# Substitutions in a nanobody designed against glucosamine-6-phosphate deaminase

The target was glucosamine-6-phosphate deaminase from Mycoplasmoidales.

Target sequence: MEKNNLVNFKTSDEASQFVANQIISLVRSKPHCVLGLATGSTPIKTYEYLIQDYQLNKTDYSQVKTFNLDEYCGLKPEDKDQSYLAFMRRKLFDQINLKHNNQNFPDPNHPDQYDDLIQKNGGIDLQILGIGSNGHIGFNEPPANFDSKTSIVHLVQSTIKDNSRFFKDINDVPTTAVSMGISSILKAKQIILLAFGEHKKNAIKRLMELTKFDETLPASSLNHHSNVTIVVDDGAYPFN

Starting nanobody, numbered sequentially: EVQLVESGGGLVQAGGSLRLSCVASGITVSKNQLAWYRQPPGNERDWVATIFKTNIAYADSVKGRFTVSRDNAKNTLYLQMNSLEPEDTATYYCWDGTDRIWGQGTLVTVSS

Here is the predicted structure of the unmutated complex.
């Protein structure tokens, strides 16, 4: 990645305001835009700023369509509140006027249908990504396949351990998920990658050092996209 | 060598306006992340606004009153400050976020 793809802020709060403003601007200029969204702790402040703007400025999400990167396979009924659907409803969707029928998640029973559904809806205008400490995007774990489509994937132990903070027991964490593939992600018109905190610094450093796809760092696939912004705070900033 | 030179600060009455300029050399303002920060007397530097390519963001405290823009031909970043309040009194800094280089700052004093 080129240094001019990187945007840095002192705090994750400032970075989140910047990212939220990009989403808000898109929604206002293209009311039927298509957003690719992520779960996890990284985008939470971004979503809080979207909710704040919605409440104060009445930004209209009624024609927006969303496509999330991934969802767990095989959640028990008693654990349904740990789904990524439930996360998105709590953290964003139920606090804005986004229609339920416009909220899309990959289906573990029909993973091959998701990429076509995205394209039938005009393709993703803006894809928000987090990054794992091992450089994964979505659940595309190293070694990654550049041509991968939305599919069922096996989670690596480090990802299961990171996710375990949301479950009573690590043995309850799903070991498979349905995730957008690398090929699926790269079809978005614009990509914003978020990385906050010291634990992301090494992955971002490796990403900035690479000029092409390396299967050991799935995020390096972004070198083959023409419209990528990497947003970091001081903790994740990779240069001296 | 990257250099950023701010100008346009001064004394202004509350409700007034000022336009700050930041002339850049050693970089291309259309390609770099550029920002305005301000440091009120005795306080830390606070983020004011960022521009990166076509993307602009403002801190909540200045939204609707301040506007960032640039002139690529003059390699210059601007901050238009309207409806100034005494709380806007600060040294205003231009920042090149891509290279992490600061200008020397320009003082804005807003009197009641």

All structures and effects on binding described here were predicted computationally, and none was measured.

## A59G

Taken alone, A59G in CDR2 was predicted to tighten binding relative to the starting design, and the variant became the baseline. Alanine and glycine both only grazed target Q17, so the contacts did not explain the gain.

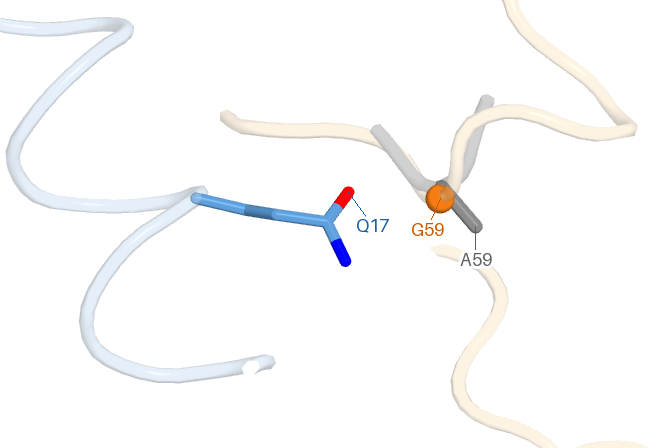
A59G beside target Q17, with the old side chain in gray, the new residue in orange and the target in blue. In every panel, a dashed line is a polar contact in that particular model; only those that persist from model to model count as bonds in the text.

## F52P

With F52P in CDR2, modelled binding was far weaker than for the baseline, and phenylalanine was kept. Its ring had rested against target N4 and V7, whereas the proline variant could not be placed reliably. Losing the aromatic surface, constraining the backbone, or both may have been responsible.

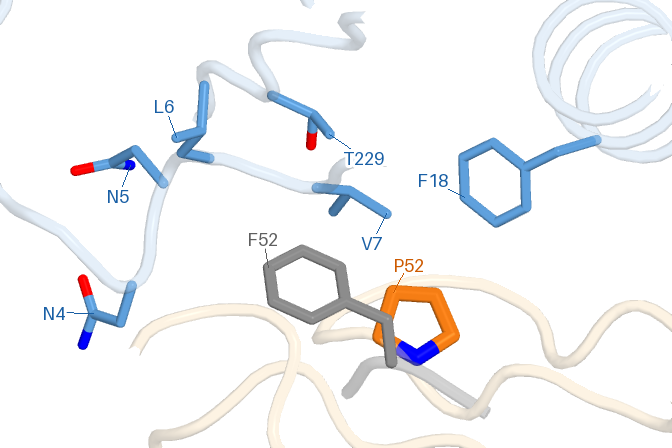
F52P with target N4, N5, L6, V7, F18 and T229.

## W95T

For W95T in CDR3, the computed verdict was severe impairment, and the substitution was discarded. The tryptophan had lain against target N8, and no dependable complex emerged with threonine. A small side chain probably could not fill the space left by the indole.

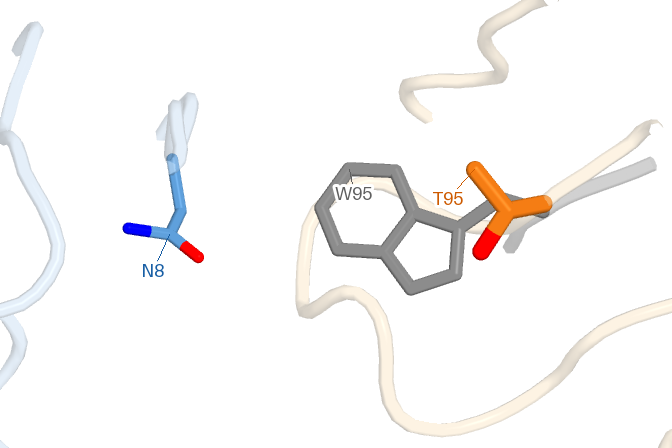
W95T beside target N8.

## R100Y

When R100Y was introduced into CDR3, predicted binding was greatly weakened, so the baseline stood. Arginine had formed a hydrogen bond with target N8 and a salt bridge with D234 while leaning on Y237. The variant's binding mode was uncertain, but tyrosine lacks the positive charge that pairs with aspartate, a plausible cause of the loss.

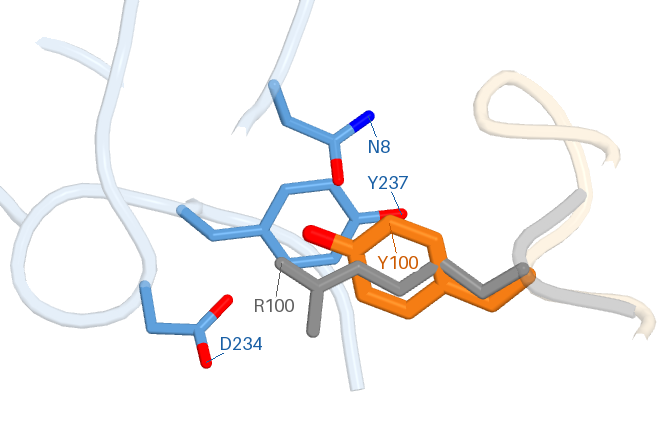
R100Y laid onto the earlier design's pose, with target N8, D234 and Y237.

## Y58R

On its own, Y58R in CDR2 was expected to loosen binding, and it was not carried forward. Either residue made only marginal contact with target Q17. Elsewhere, target K3 lost its hydrogen bond to the backbone of binder T98 and its salt bridge to binder D99, suggesting an indirect effect on how the nanobody sat.

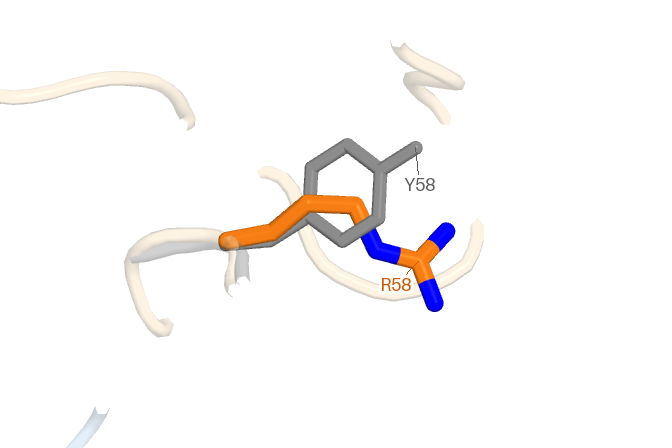
Y58R, with no target residue near enough to be drawn.

## T98Y

With T98Y in CDR3, computed binding fell far below that of the baseline, which was retained. Threonine had lain against target K3 and bonded to it through its own backbone. Tyrosine reached further, hydrogen bonding to the backbone of target K3, N4 and L6 and, through its main chain, to Y237.

However, binder Q33 lost a hydrogen bond to target N8, binder T50 parted from target F18, and binder I56 lost its backbone bond to target N21. Accommodating the ring apparently cost more across the interface than it gained locally.

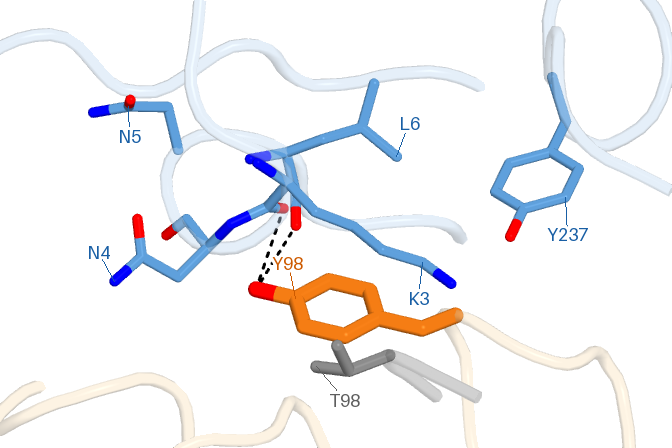
T98Y with target K3, N4, N5, L6 and Y237.

## A57G

The predicted verdict on A57G in CDR2 was improvement, and it joined A59G in the baseline. Alanine had pressed against target F18, whereas glycine only skimmed the helix bearing F18, N21 and Q22.

Binder W47 now reached target F18, the backbone of binder D60 bonded to target Q17, and the backbone bond of binder I56 moved from target N21 to Q22. Removing the methyl group may have let the nanobody settle better against the helix, outweighing the lost salt bridge between binder D99 and target K3.

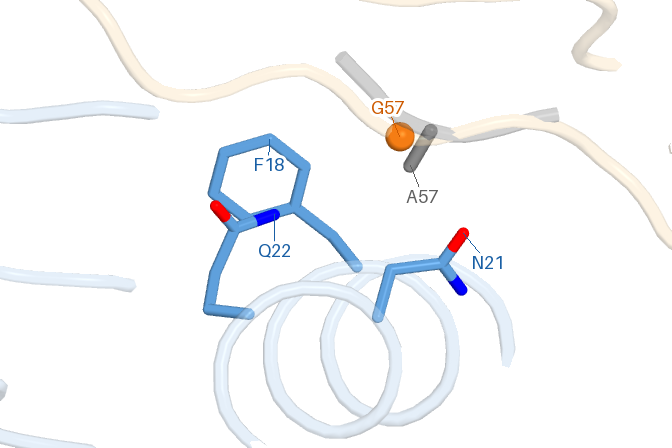
A57G with target F18, N21 and Q22.

## Q33R

When Q33R was introduced into CDR1, modelled binding was sharply weakened, and glutamine stayed. It had contacted target V7 and hydrogen bonded to both the backbone and side chain of target N8. The variant gave no trustworthy arrangement, perhaps because the longer, charged arginine could not mimic an amide that both donates and accepts hydrogen bonds.

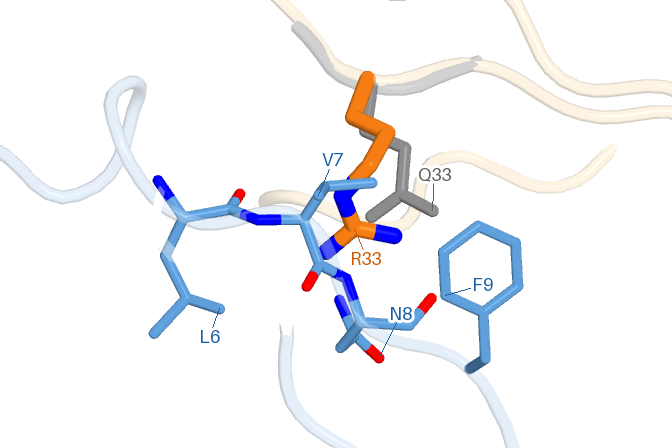
Q33R laid onto the earlier design's pose, with target L6, V7, N8 and F9.

## T50Y

Taken alone, T50Y in CDR2 was predicted to make binding much looser, and it was rejected. Threonine had nestled against target F9 and F18, but with tyrosine the nanobody's position was unresolved. The space beside these rings probably suited a compact side chain and could not admit another aromatic group.

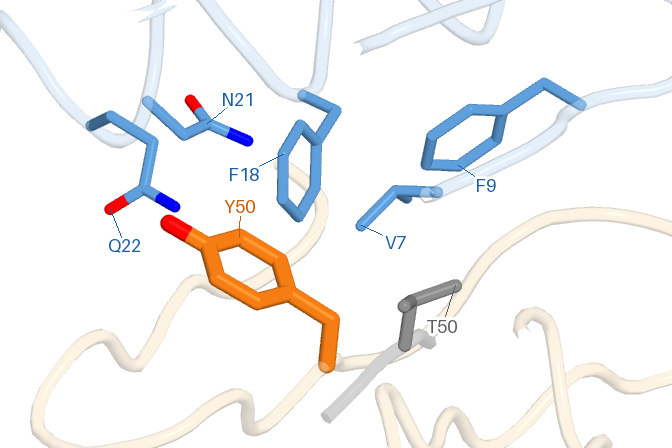
T50Y with target V7, F9, F18, N21 and Q22.

## G59S

With G59S in CDR2, expected binding was about the same as for the baseline, which kept glycine. Serine likewise only brushed target Q17. Its tolerance suggested that the earlier gain over alanine was not simply a matter of having no side chain.

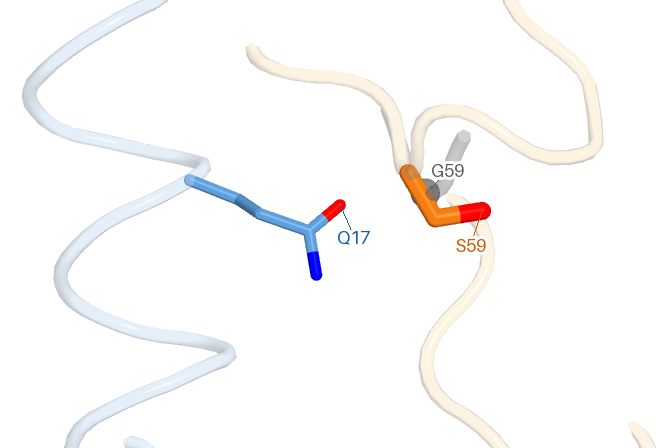
G59S beside target Q17.

## Q33E

For Q33E in CDR1, the prediction was a large impairment of binding, and the baseline was unchanged. Glutamate preserved the contact with target V7 and the hydrogen bonds to N8. Binder N55 gained hydrogen bonds to target Q190 and T229 but left F18, and binder T50 separated from target F9. The cost of partly burying a negative charge, together with poorer packing on the phenylalanines, could account for the result.

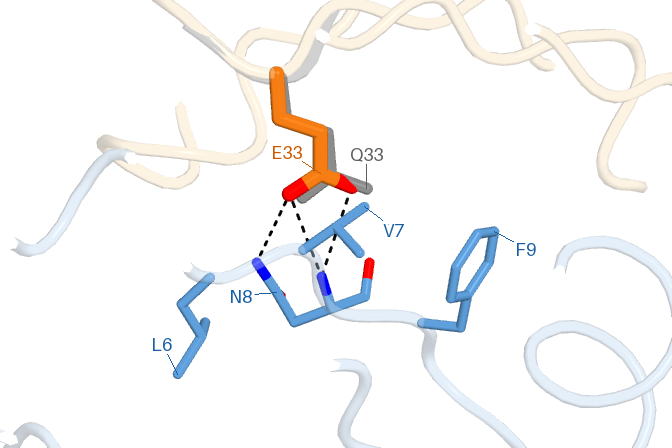
Q33E with target L6, V7, N8 and F9.

## N55M

When N55M was introduced into CDR2, computed binding was improved, and this step was carried forward with A57G and A59G. Methionine kept asparagine's contacts with target F18 and Q22 and extended to T229. Its longer, flexible, nonpolar side chain seemed well suited to spanning the surface between the helix and a nearby strand.

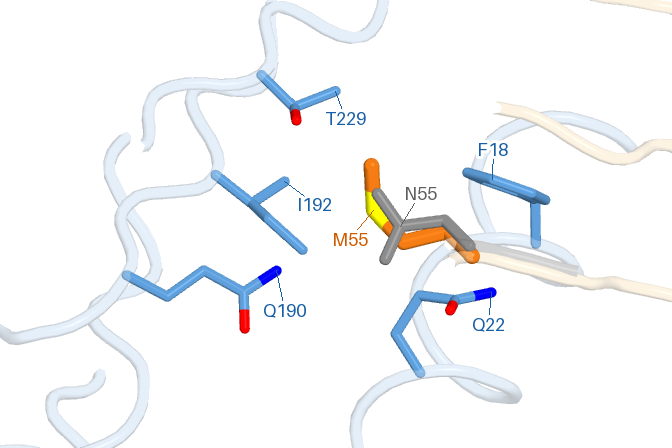
N55M with target F18, Q22, Q190, I192 and T229.

## G57H

By itself, G57H in CDR2 was expected to leave binding far weaker than the baseline's, so glycine remained. Histidine lay against target Q17, F18 and N21, on a helix that glycine had only skimmed. The bonds from binder I56 to target N21 and from binder D99 to target K3 returned, but the binder's framework residue W47 lost contact with target F9, E14 and Q17. As the comparison with alanine had suggested, bulk here probably kept W47 from seating fully.

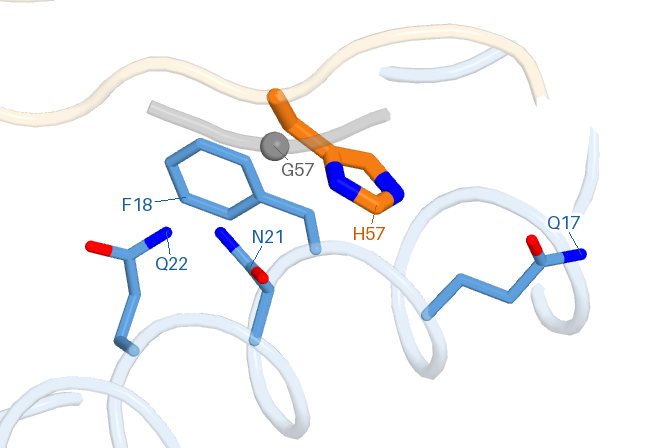
G57H with target Q17, F18, N21 and Q22.

## I56V

With I56V in CDR2, modelled binding was essentially unchanged, and the baseline kept isoleucine. Both residues bonded to target Q22 through their main chain, which probably explained why shortening the side chain mattered little.

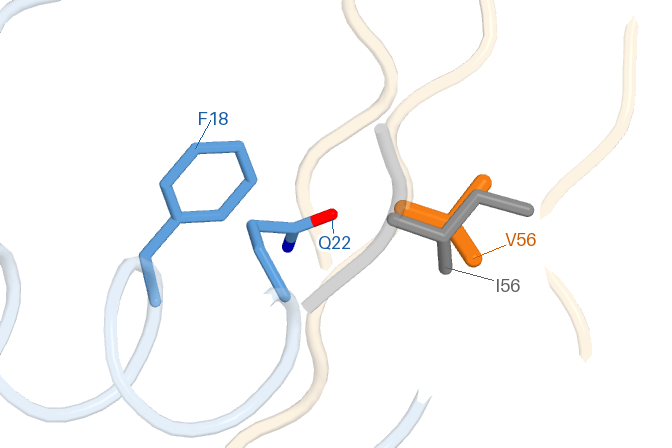
I56V with target F18 and Q22.

## Q33T

The computed verdict on Q33T in CDR1 was a major loss of binding, and the step was not adopted. Threonine still touched target V7 but bonded to the backbone of target L6 in place of N8. Binder R100 also lost its hydrogen bond to target N8. New contacts from binder Y37 to target E14 and from binder M55 to target I192 did not compensate. Together with the arginine and glutamate variants, this suggested that the site needed both the reach and the neutral amide of glutamine.

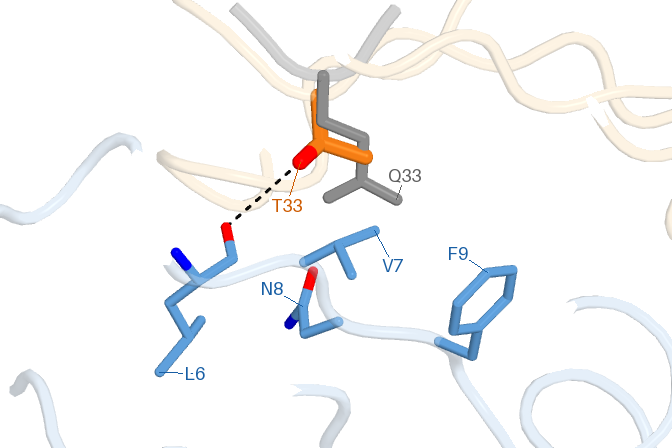
Q33T with target L6, V7, N8 and F9.

## N55M, A57G and A59G combined

The best design carried N55M, A57G and A59G. It was predicted to bind far better than the starting nanobody, and its interface was modelled with confidence.

Final sequence: EVQLVESGGGLVQAGGSLRLSCVASGITVSKNQLAWYRQPPGNERDWVATIFKTMIGYGDSVKGRFTVSRDNAKNTLYLQMNSLEPEDTATYYCWDGTDRIWGQGTLVTVSS

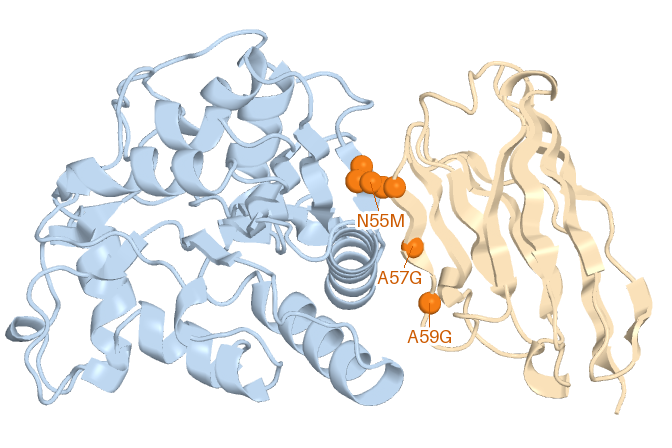
The whole final complex, with the target in pale blue, the binder in pale orange and the side chains that differ from the start as orange spheres.

The predictions favored a binder that combined polar recognition of target N8 with close packing on target F9 and F18. The polar site called for glutamine at binder position 33, tryptophan at 95 and arginine at 100, which also paired with target D234. Packing on the phenylalanines involved the large ring of binder W47 and favored compact threonine at 50 and flexible, nonpolar methionine at 55, with aromatic F52 covering the neighboring target loop. Facing the helix, glycine fared best at binder position 57, while 59 accepted glycine or serine and 56 accepted isoleucine or valine.

The predictions disfavored bulk at binder positions 50, 57 and 98, a charged or shorter residue at 33, proline at 52 and arginine at 58. The salt bridge from binder D99 to target K3 appeared dispensable, and extra contacts did not pay when they came at the expense of hydrogen bonds to target N8 or packing on F9 and F18.